# Tuning a helical minibinder against UreE

The target was the urease accessory protein UreE.

Target sequence: MLTLNTRINSADKVSAQLVLPYESRENSRLRTALSSGEEVAIFIPRGTVLRHNDLLMGDDGRVVQIVAARESTYRITCANPHDLLRCAFHLGNRHTQTQVGEGFLRIARDNVLKEMLEGLGATVIEEDAQFEPEAGAYGSGGHHHHGESSQGHAHGPLAPIPVHQKIHRPSDIPSR

Starting binder: QKHKLSEEEKEEKLEELIDELEESIEDYFEALEYAAEKKKEGTFTASDREFAKVFLKYLMKEMKELIKKIKELINQ

A model of the two together, with the target as the first chain:
């Protein structure tokens, strides 16, 4: 089992890539596997969110690059900036994990939120895209409000995260 | 480089460290409970055993580091 416990800023080479959805990347304690089938344990400081292109060094010196998985998301646009700001406000008021882009917002698929946003005048388009919500924007007071969470009823801290082999091949992604 | 902490800053930092220590202790016991339940059900795999070993070892190391930080803060 490869244990990844050190986030680093740069590496001469990357031994593997690990494709993870946002829900997995917001956990600082992860159990998963590489596309090779090698099992991986990630242990990083609490409250750390893994971002696209983060580099993790293993206990054996190997470096693994985190790749944000493409997910079923809503891309949200409005005819004017004022309406988009109103959408962002209402999403924040609901504690929704929201990506703030240039001229758009992005959330995970949610039919109730889609209806609310369309009611505010937004155009909501389903899109498979990498999802990078704003981190910690609402928690500046240091309060941990662990309100009602509908997450993970059947999963303990030791449960493995499913691996999707077709997503773990970033060599098919155009380089920039 | 930060200057010496005020008494209020020391107390706030101490509370943060104690909260982190409590969370690590809870995770440790939850992992033990999960492993015990899976063993009773006959669903505890060799992979589960290997992950539990590295996770419990990591949590123990984390707890020791937090205790060290708490001792250092108290002795300032």
């Amino acid at each position: 089992m490869l244990t990844l416990n050190t986030r680093i800023n740069s590496a001469d080479k990357v031994s593997a890539q690990l494709v993870l959805p946002y829900e997995s990347r917001e956990n600082s304690r992860l159990r998963t596997a590489l596309s090779s089938g090698e099992e991986v344990a990630i242990f990083i400081p609490r409250g750390t969110v893994l971002r696209h292109n983060d580099l993790l060094m293993g206990d054996d010196g190997r470096v693994v690059q985190i790749v944000a998985a493409r997910e079923s998301t809503y891309r949200i646009t409005c005819a004017n900036p004022h309406d988009l700001l109103r959408c962002a406000f209402h999403l924040g008021n609901r504690h929704t994990q929201t990506q703030v882009g240039e001229g758009f917002l992005r959330i995970a698929r949610d039919n109730v939120l889609k209806e609310m946003l369309e009611g505010l005048g937004a155009t909501v388009i389903e899109e498979d895209a990498q999802f990078e919500p704003e981190a910690g924007a609402y928690g500046s007071g240091g309060h941990h409000h662990h309100g009602e969470s509908s997450q993970g009823h059947a999963h303990g801290p030791l449960a493995p995260i499913p691996v999707h082999q077709k997503i773990h091949r970033p060599s098919d992604i155009p380089s920039r | 480089q930060k200057h010496k902490l005020s008494e209020e800053e020391k107390e706030e930092k101490l509370e943060e460290l104690i909260d982190e220590l409590e969370e690590s202790i809870e995770d440790y016991f939850e992992a033990l409970e999960y492993a015990a339940e899976k063993k009773k059900e006959g669903t505890f795999t060799a992979s589960d055993r290997e992950f539990a070993k590295v996770f419990l070892k990591y949590l123990m190391k984390e707890m020791k580091e937090l205790i060290k930080k708490i001792k250092e803060l108290i002795n300032q």

None of these binders was made or assayed, so every structure and binding effect is a prediction.

## Around the target's arginines

Trial 1 made the mutation S24Y in the binder's first helix, and predicted affinity decreased. The serine had hydrogen-bonded to target R46, whereas the tyrosine lay against target R29. The binder shifted, and its E62 lost the salt bridges to both arginines, suggesting that a bulky ring here disturbed the neighbouring charge pairs.

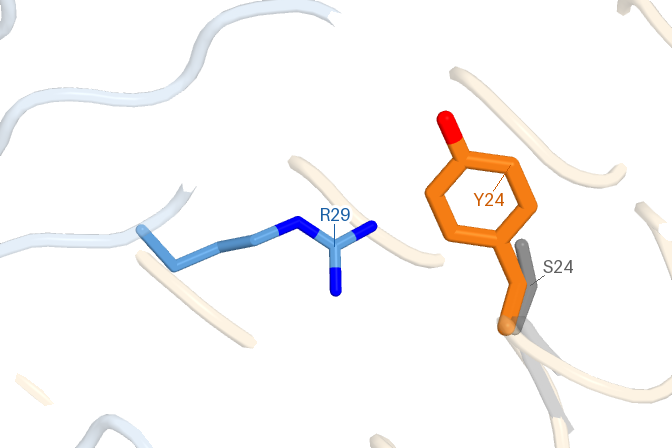
S24Y near target R29, with the old binder laid onto the new pose, the old side chain gray, the new one orange and the target residue blue. Here and below, any dashes link polar atoms that lie close in one sampled model; some don't hold up in repeat predictions, and the text doesn't count them.

Trial 2 introduced Y34Q/S47T/F51L across both helices of the starting design, and computed binding fell sharply. Binder F51 had touched target M1, R31, A41, F43 and L158, but the smaller leucine reached only M1 and R31. The threonine rested on target E39 without the serine's hydrogen bonds to R31 and E39, and binder position 34 moved from target L158 to A159. Reduced packing and lost hydrogen bonds could both have contributed.

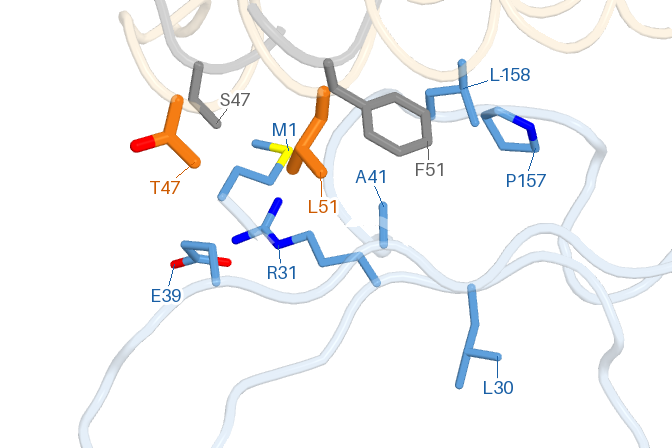
F51L and S47T among target M1, R31, E39, A41 and L158.

E62Q, in the second helix, was predicted to destabilize the complex in trial 3. The glutamate had formed salt bridges with target R29 and R46, while the glutamine found no lasting partner and the binder moved. Because the two side chains are nearly the same size, the negative charge was probably what mattered.

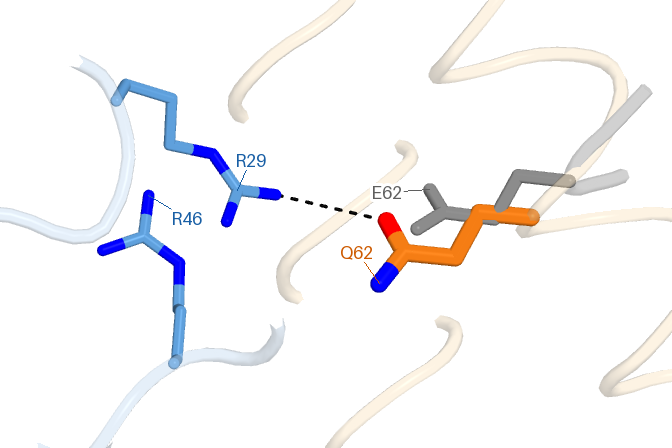
E62Q beside target R29 and R46.

Trial 4 lengthened an acid near the start of the second helix with D48E, and predicted affinity was lower. The aspartate's salt bridge to target R31 gave way to glancing contact with R31 and I161. As the binder resettled, its F51 and F55 also came off target L158. With the charge unchanged, the extra methylene seems to have put the carboxylate out of position.

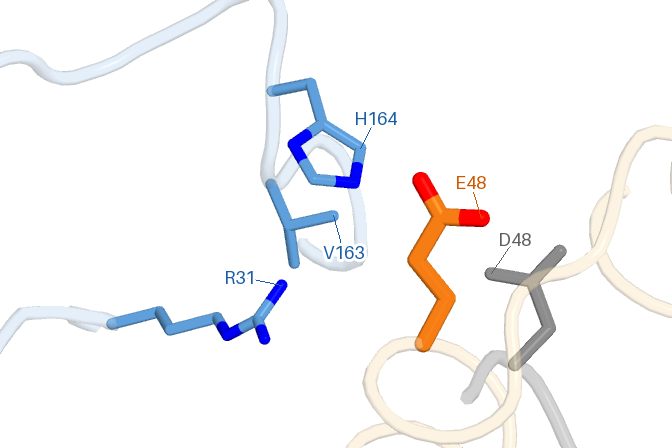
D48E with target R31, V163 and H164.

## Along the second helix

In trial 5, still on the starting design, D27L/F51E/Y58R was strongly disfavored by the calculation. No reliable bound arrangement emerged, leaving only the old contacts to interpret. Binder D27 had paired with target R46, binder F51 had covered a largely nonpolar patch, and binder Y58 had leaned on target R29 and F43. Removing an acid, burying a charge and placing an arginine beside another were all plausible costs.

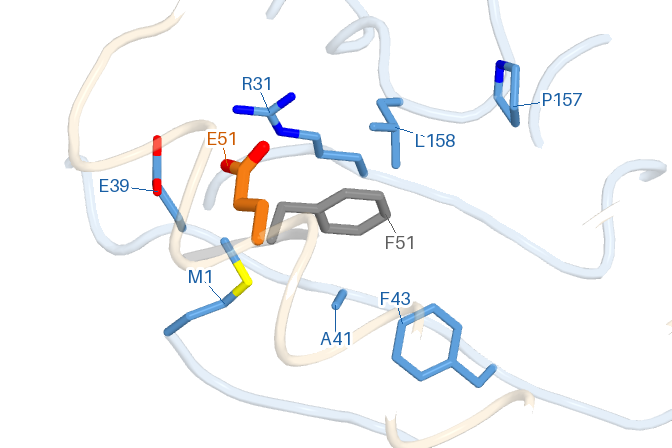
F51E laid onto the earlier design's pose, near target M1, R31, A41, F43 and L158.

Trial 6 tried K61M, and predicted affinity increased. Neither lysine nor methionine at this second-helix position held a steady contact with the target, so the contacts offered no direct explanation. The binder did shift: its Y34 gained target A159, and its F51 gained target E39 and V40 while leaving F43. Backbone-mediated hydrogen bonds from binder S47 and E50 were lost. The K61M variant became the best design so far and the base for what followed.

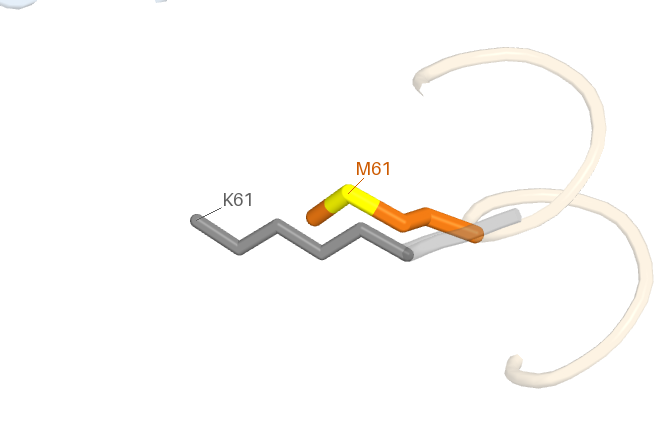
K61M, with no target residue near enough to be drawn.

With S47K/F51P/L59E in trial 7, computed binding dropped steeply, and the binder could not be placed with confidence. Its S47 had hydrogen-bonded to target R31 and E39, its F51 had lain across the target's strands, and its L59 had touched target F43. Proline tends to break helices, lysine could be repelled by that arginine, and glutamate suits an aromatic neighbour poorly. Any of these might have been responsible.

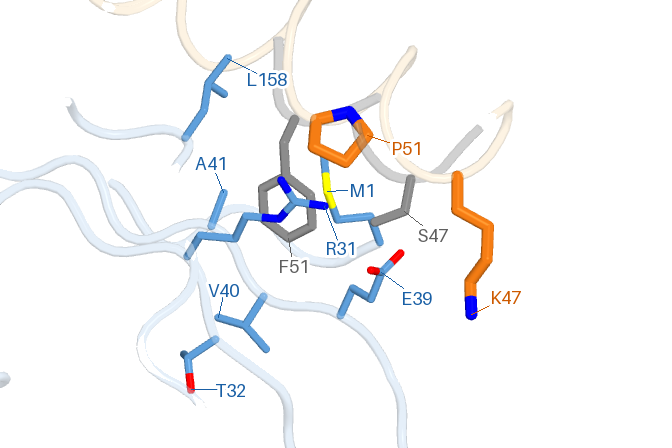
F51P and S47K laid onto the earlier design's pose, near target M1, R31, E39, V40 and A41.

Trial 8 made E62M, which was predicted to destabilize the complex greatly. Methionine still rested against target R29 but could not replace the salt bridges to R29 and R46. Binder S24 also lost its hydrogen bond to target R46 as the pose changed. As with E62Q, the likely lesson was that these arginines needed an acid opposite them.

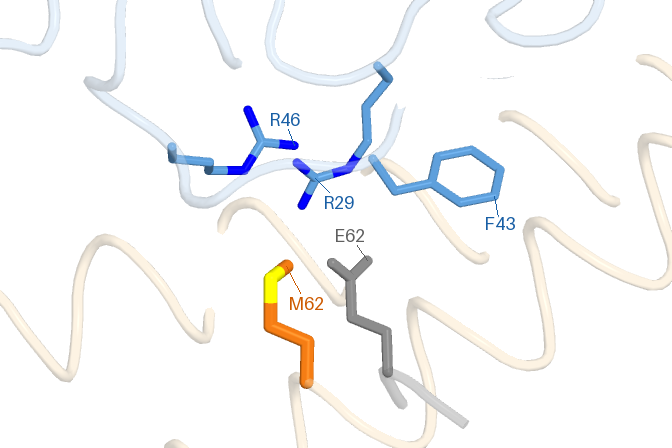
E62M with target R29, F43 and R46.

## The target's strands and the loop around L158

Trial 9 enlarged three side chains with Y34W/F51Y/V54Y, and computed binding went down. Binder position 34 moved along the target loop from L158 and A159 to P160 and I161, hydrogen-bonding to the P160 backbone. Binder Y51 exchanged target E39 and V40 for F43 and P160, and binder Y54 exchanged target M1 for F43. Meanwhile, binder A31 and A52 lost target L158. The larger rings may have kept that leucine from settling against the small alanines, though no single mutation could be blamed.

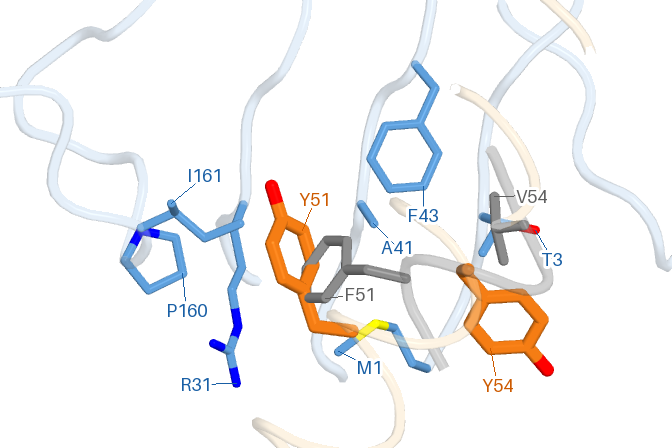
F51Y and V54Y with target M1, T3, R31, F43 and P160.

Predicted affinity was much lower after F55A in trial 10. This second-helix phenylalanine had joined R31, A41 and F43 on the target's strands to P157 and L158 in its loop, and alanine retained only F43. Farther away, binder E23 lost its salt bridge to target R46. As a lone mutation, this was good evidence that the ring helped seat the whole modelled interface.

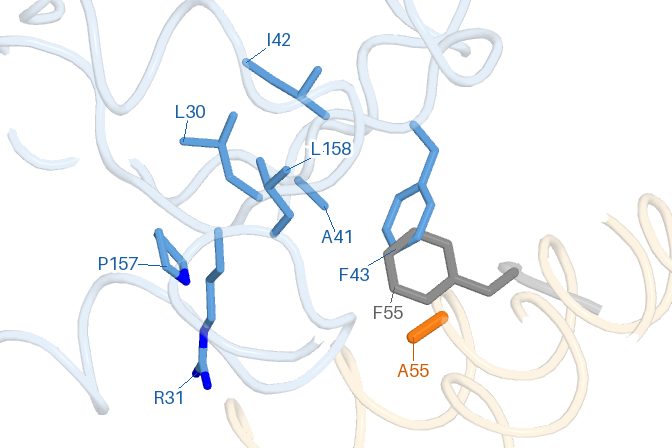
F55A among target R31, A41, F43, P157 and L158.

The calculation disfavored Y34E in trial 11. The tyrosine had lain against target L158 and A159, whereas the glutamate touched G156 and L158 and hydrogen-bonded to the L158 backbone. Elsewhere, binder A31 lost target L158, binder F51 lost target E39 and V40, and binder K38 came close to the similarly charged target R31. The new hydrogen bonding apparently did not make up for the lost packing and possible repulsion.

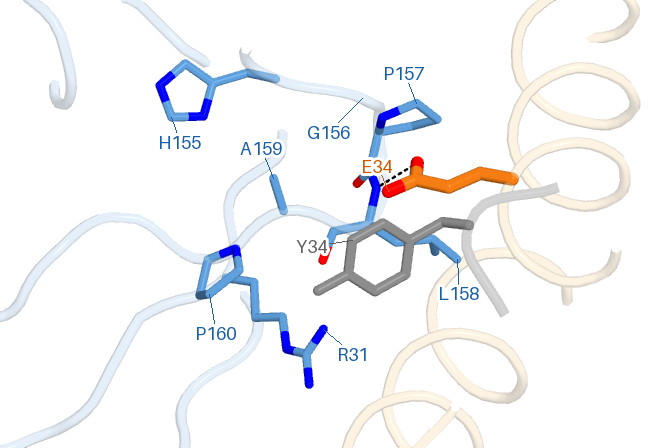
Y34E with target R31 and the loop from H155 to P160.

## The polar flanks and the aromatic centre

Trial 12 changed the first helix with K13M/E20Q/E23Y, and predicted affinity decreased. Binder position 13 had no stable target contact before or after, and position 20 only grazed target R46 in either form. At position 23, tyrosine stayed against target R46 but gave up the salt bridge and a contact with target H146. The lost charge pair was the likeliest cause, although E23Y was not tried alone.

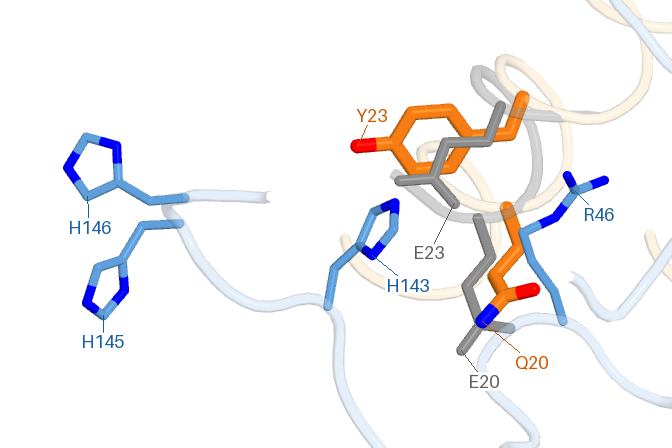
E23Y and E20Q near target R46, H143, H145 and H146.

For S47E/E50M/F51W in trial 13, computed binding went down a long way. Tryptophan kept the phenylalanine's partners, added target T32 and hydrogen-bonded to target E39. Methionine stayed on target M1 and removed an acid from the vicinity of E39. However, binder E47 put another acid against that same glutamate and lacked the serine's hydrogen bonds to target R31 and E39. That change was a reasonable suspect, but the tryptophan's bulk could also have been costly.

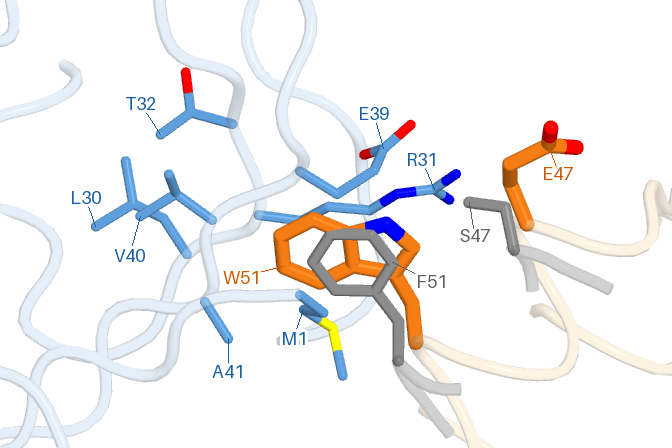
F51W and S47E with target M1, R31, T32, E39, V40 and A41.

Trial 14 combined E9Q/D19Q/L59Y, which was predicted to stabilize the complex. Binder positions 9 and 19, in the first helix, had no persistent target partners as acids or as amides. Binder L59 had touched only target F43, while the tyrosine also reached P157, linking strand and loop. This may have outweighed the loss of the hydrogen bond from binder S24 to target R46 and of binder F55's contact with target R31, although the two neutralized charges could have contributed too. All three mutations joined K61M in the best design so far.

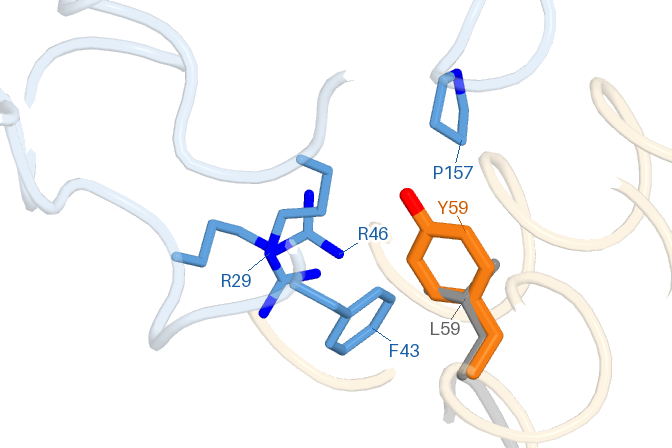
L59Y with target R29, F43, R46 and P157.

Trial 15 added E16I/E30A/E62K to that design, and predicted affinity was far lower, with no dependable pose. Binder E16 had made no steady contact, and binder E30 had only brushed target A154 to G156. Binder E62, however, had bridged target R29 and R46. A lysine there would be expected to repel both, consistent with the earlier single mutations at this position.

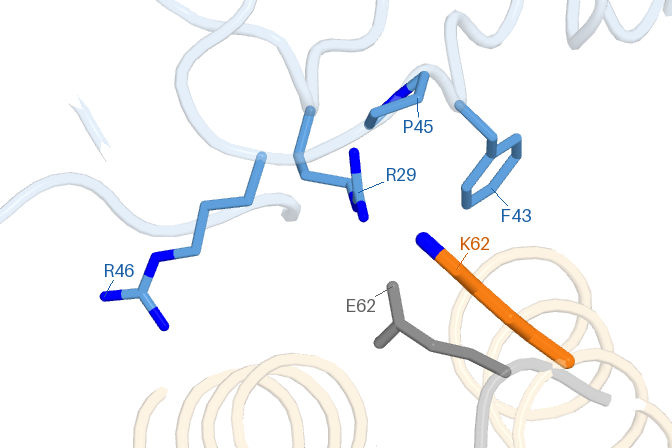
E62K with target R29, F43, P45 and R46.

## The interface as a whole

The best design overall came from trial 14 and carried E9Q/D19Q/L59Y/K61M. Its predicted affinity was much higher than that of the starting design, and its interface was modelled with confidence.

Final binder: QKHKLSEEQKEEKLEELIQELEESIEDYFEALEYAAEKKKEGTFTASDREFAKVFLKYYMMEMKELIKKIKELINQ

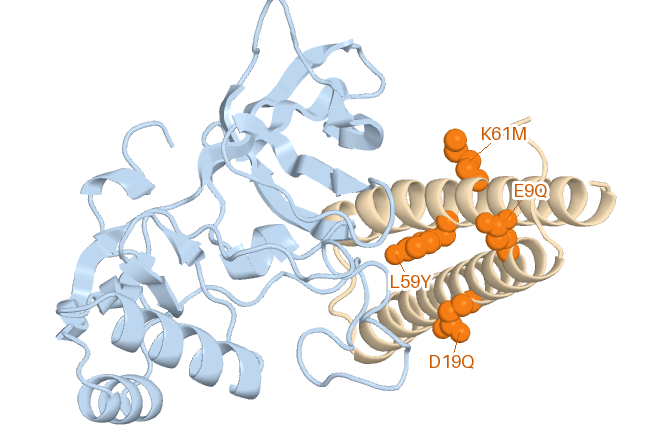
The final complex, with the target pale blue, the binder pale orange and the side chains that differ from the start as orange spheres.

The predictions favored an aromatic centre spanning the target's strands and its loop at P157 and L158. Binder F55 had the clearest support. F51 covered the strands, and every variant replacing it fared worse, though always alongside other mutations. Binder Y34 lay on the loop, Y58 on the strands, and Y59, part of a favored combination, reached both. Small side chains at binder A31 and A52 appeared to leave room for target L158. Methionine was preferred to lysine at binder position 61, for reasons the contacts left unclear.

Around that centre, the predictions favored well-placed acids facing the target's arginines: binder E62 against R29 and R46, and the short D48 against R31. Less direct evidence supported keeping binder E23 and D27 against target R46, and binder S47 as a small hydrogen-bonding partner for target R31 and E39. The changes to avoid, by these calculations, were neutralizing or reversing the interface acids, lengthening D48, putting a bulky ring at position 24, and trading the contacting aromatics for small or charged side chains.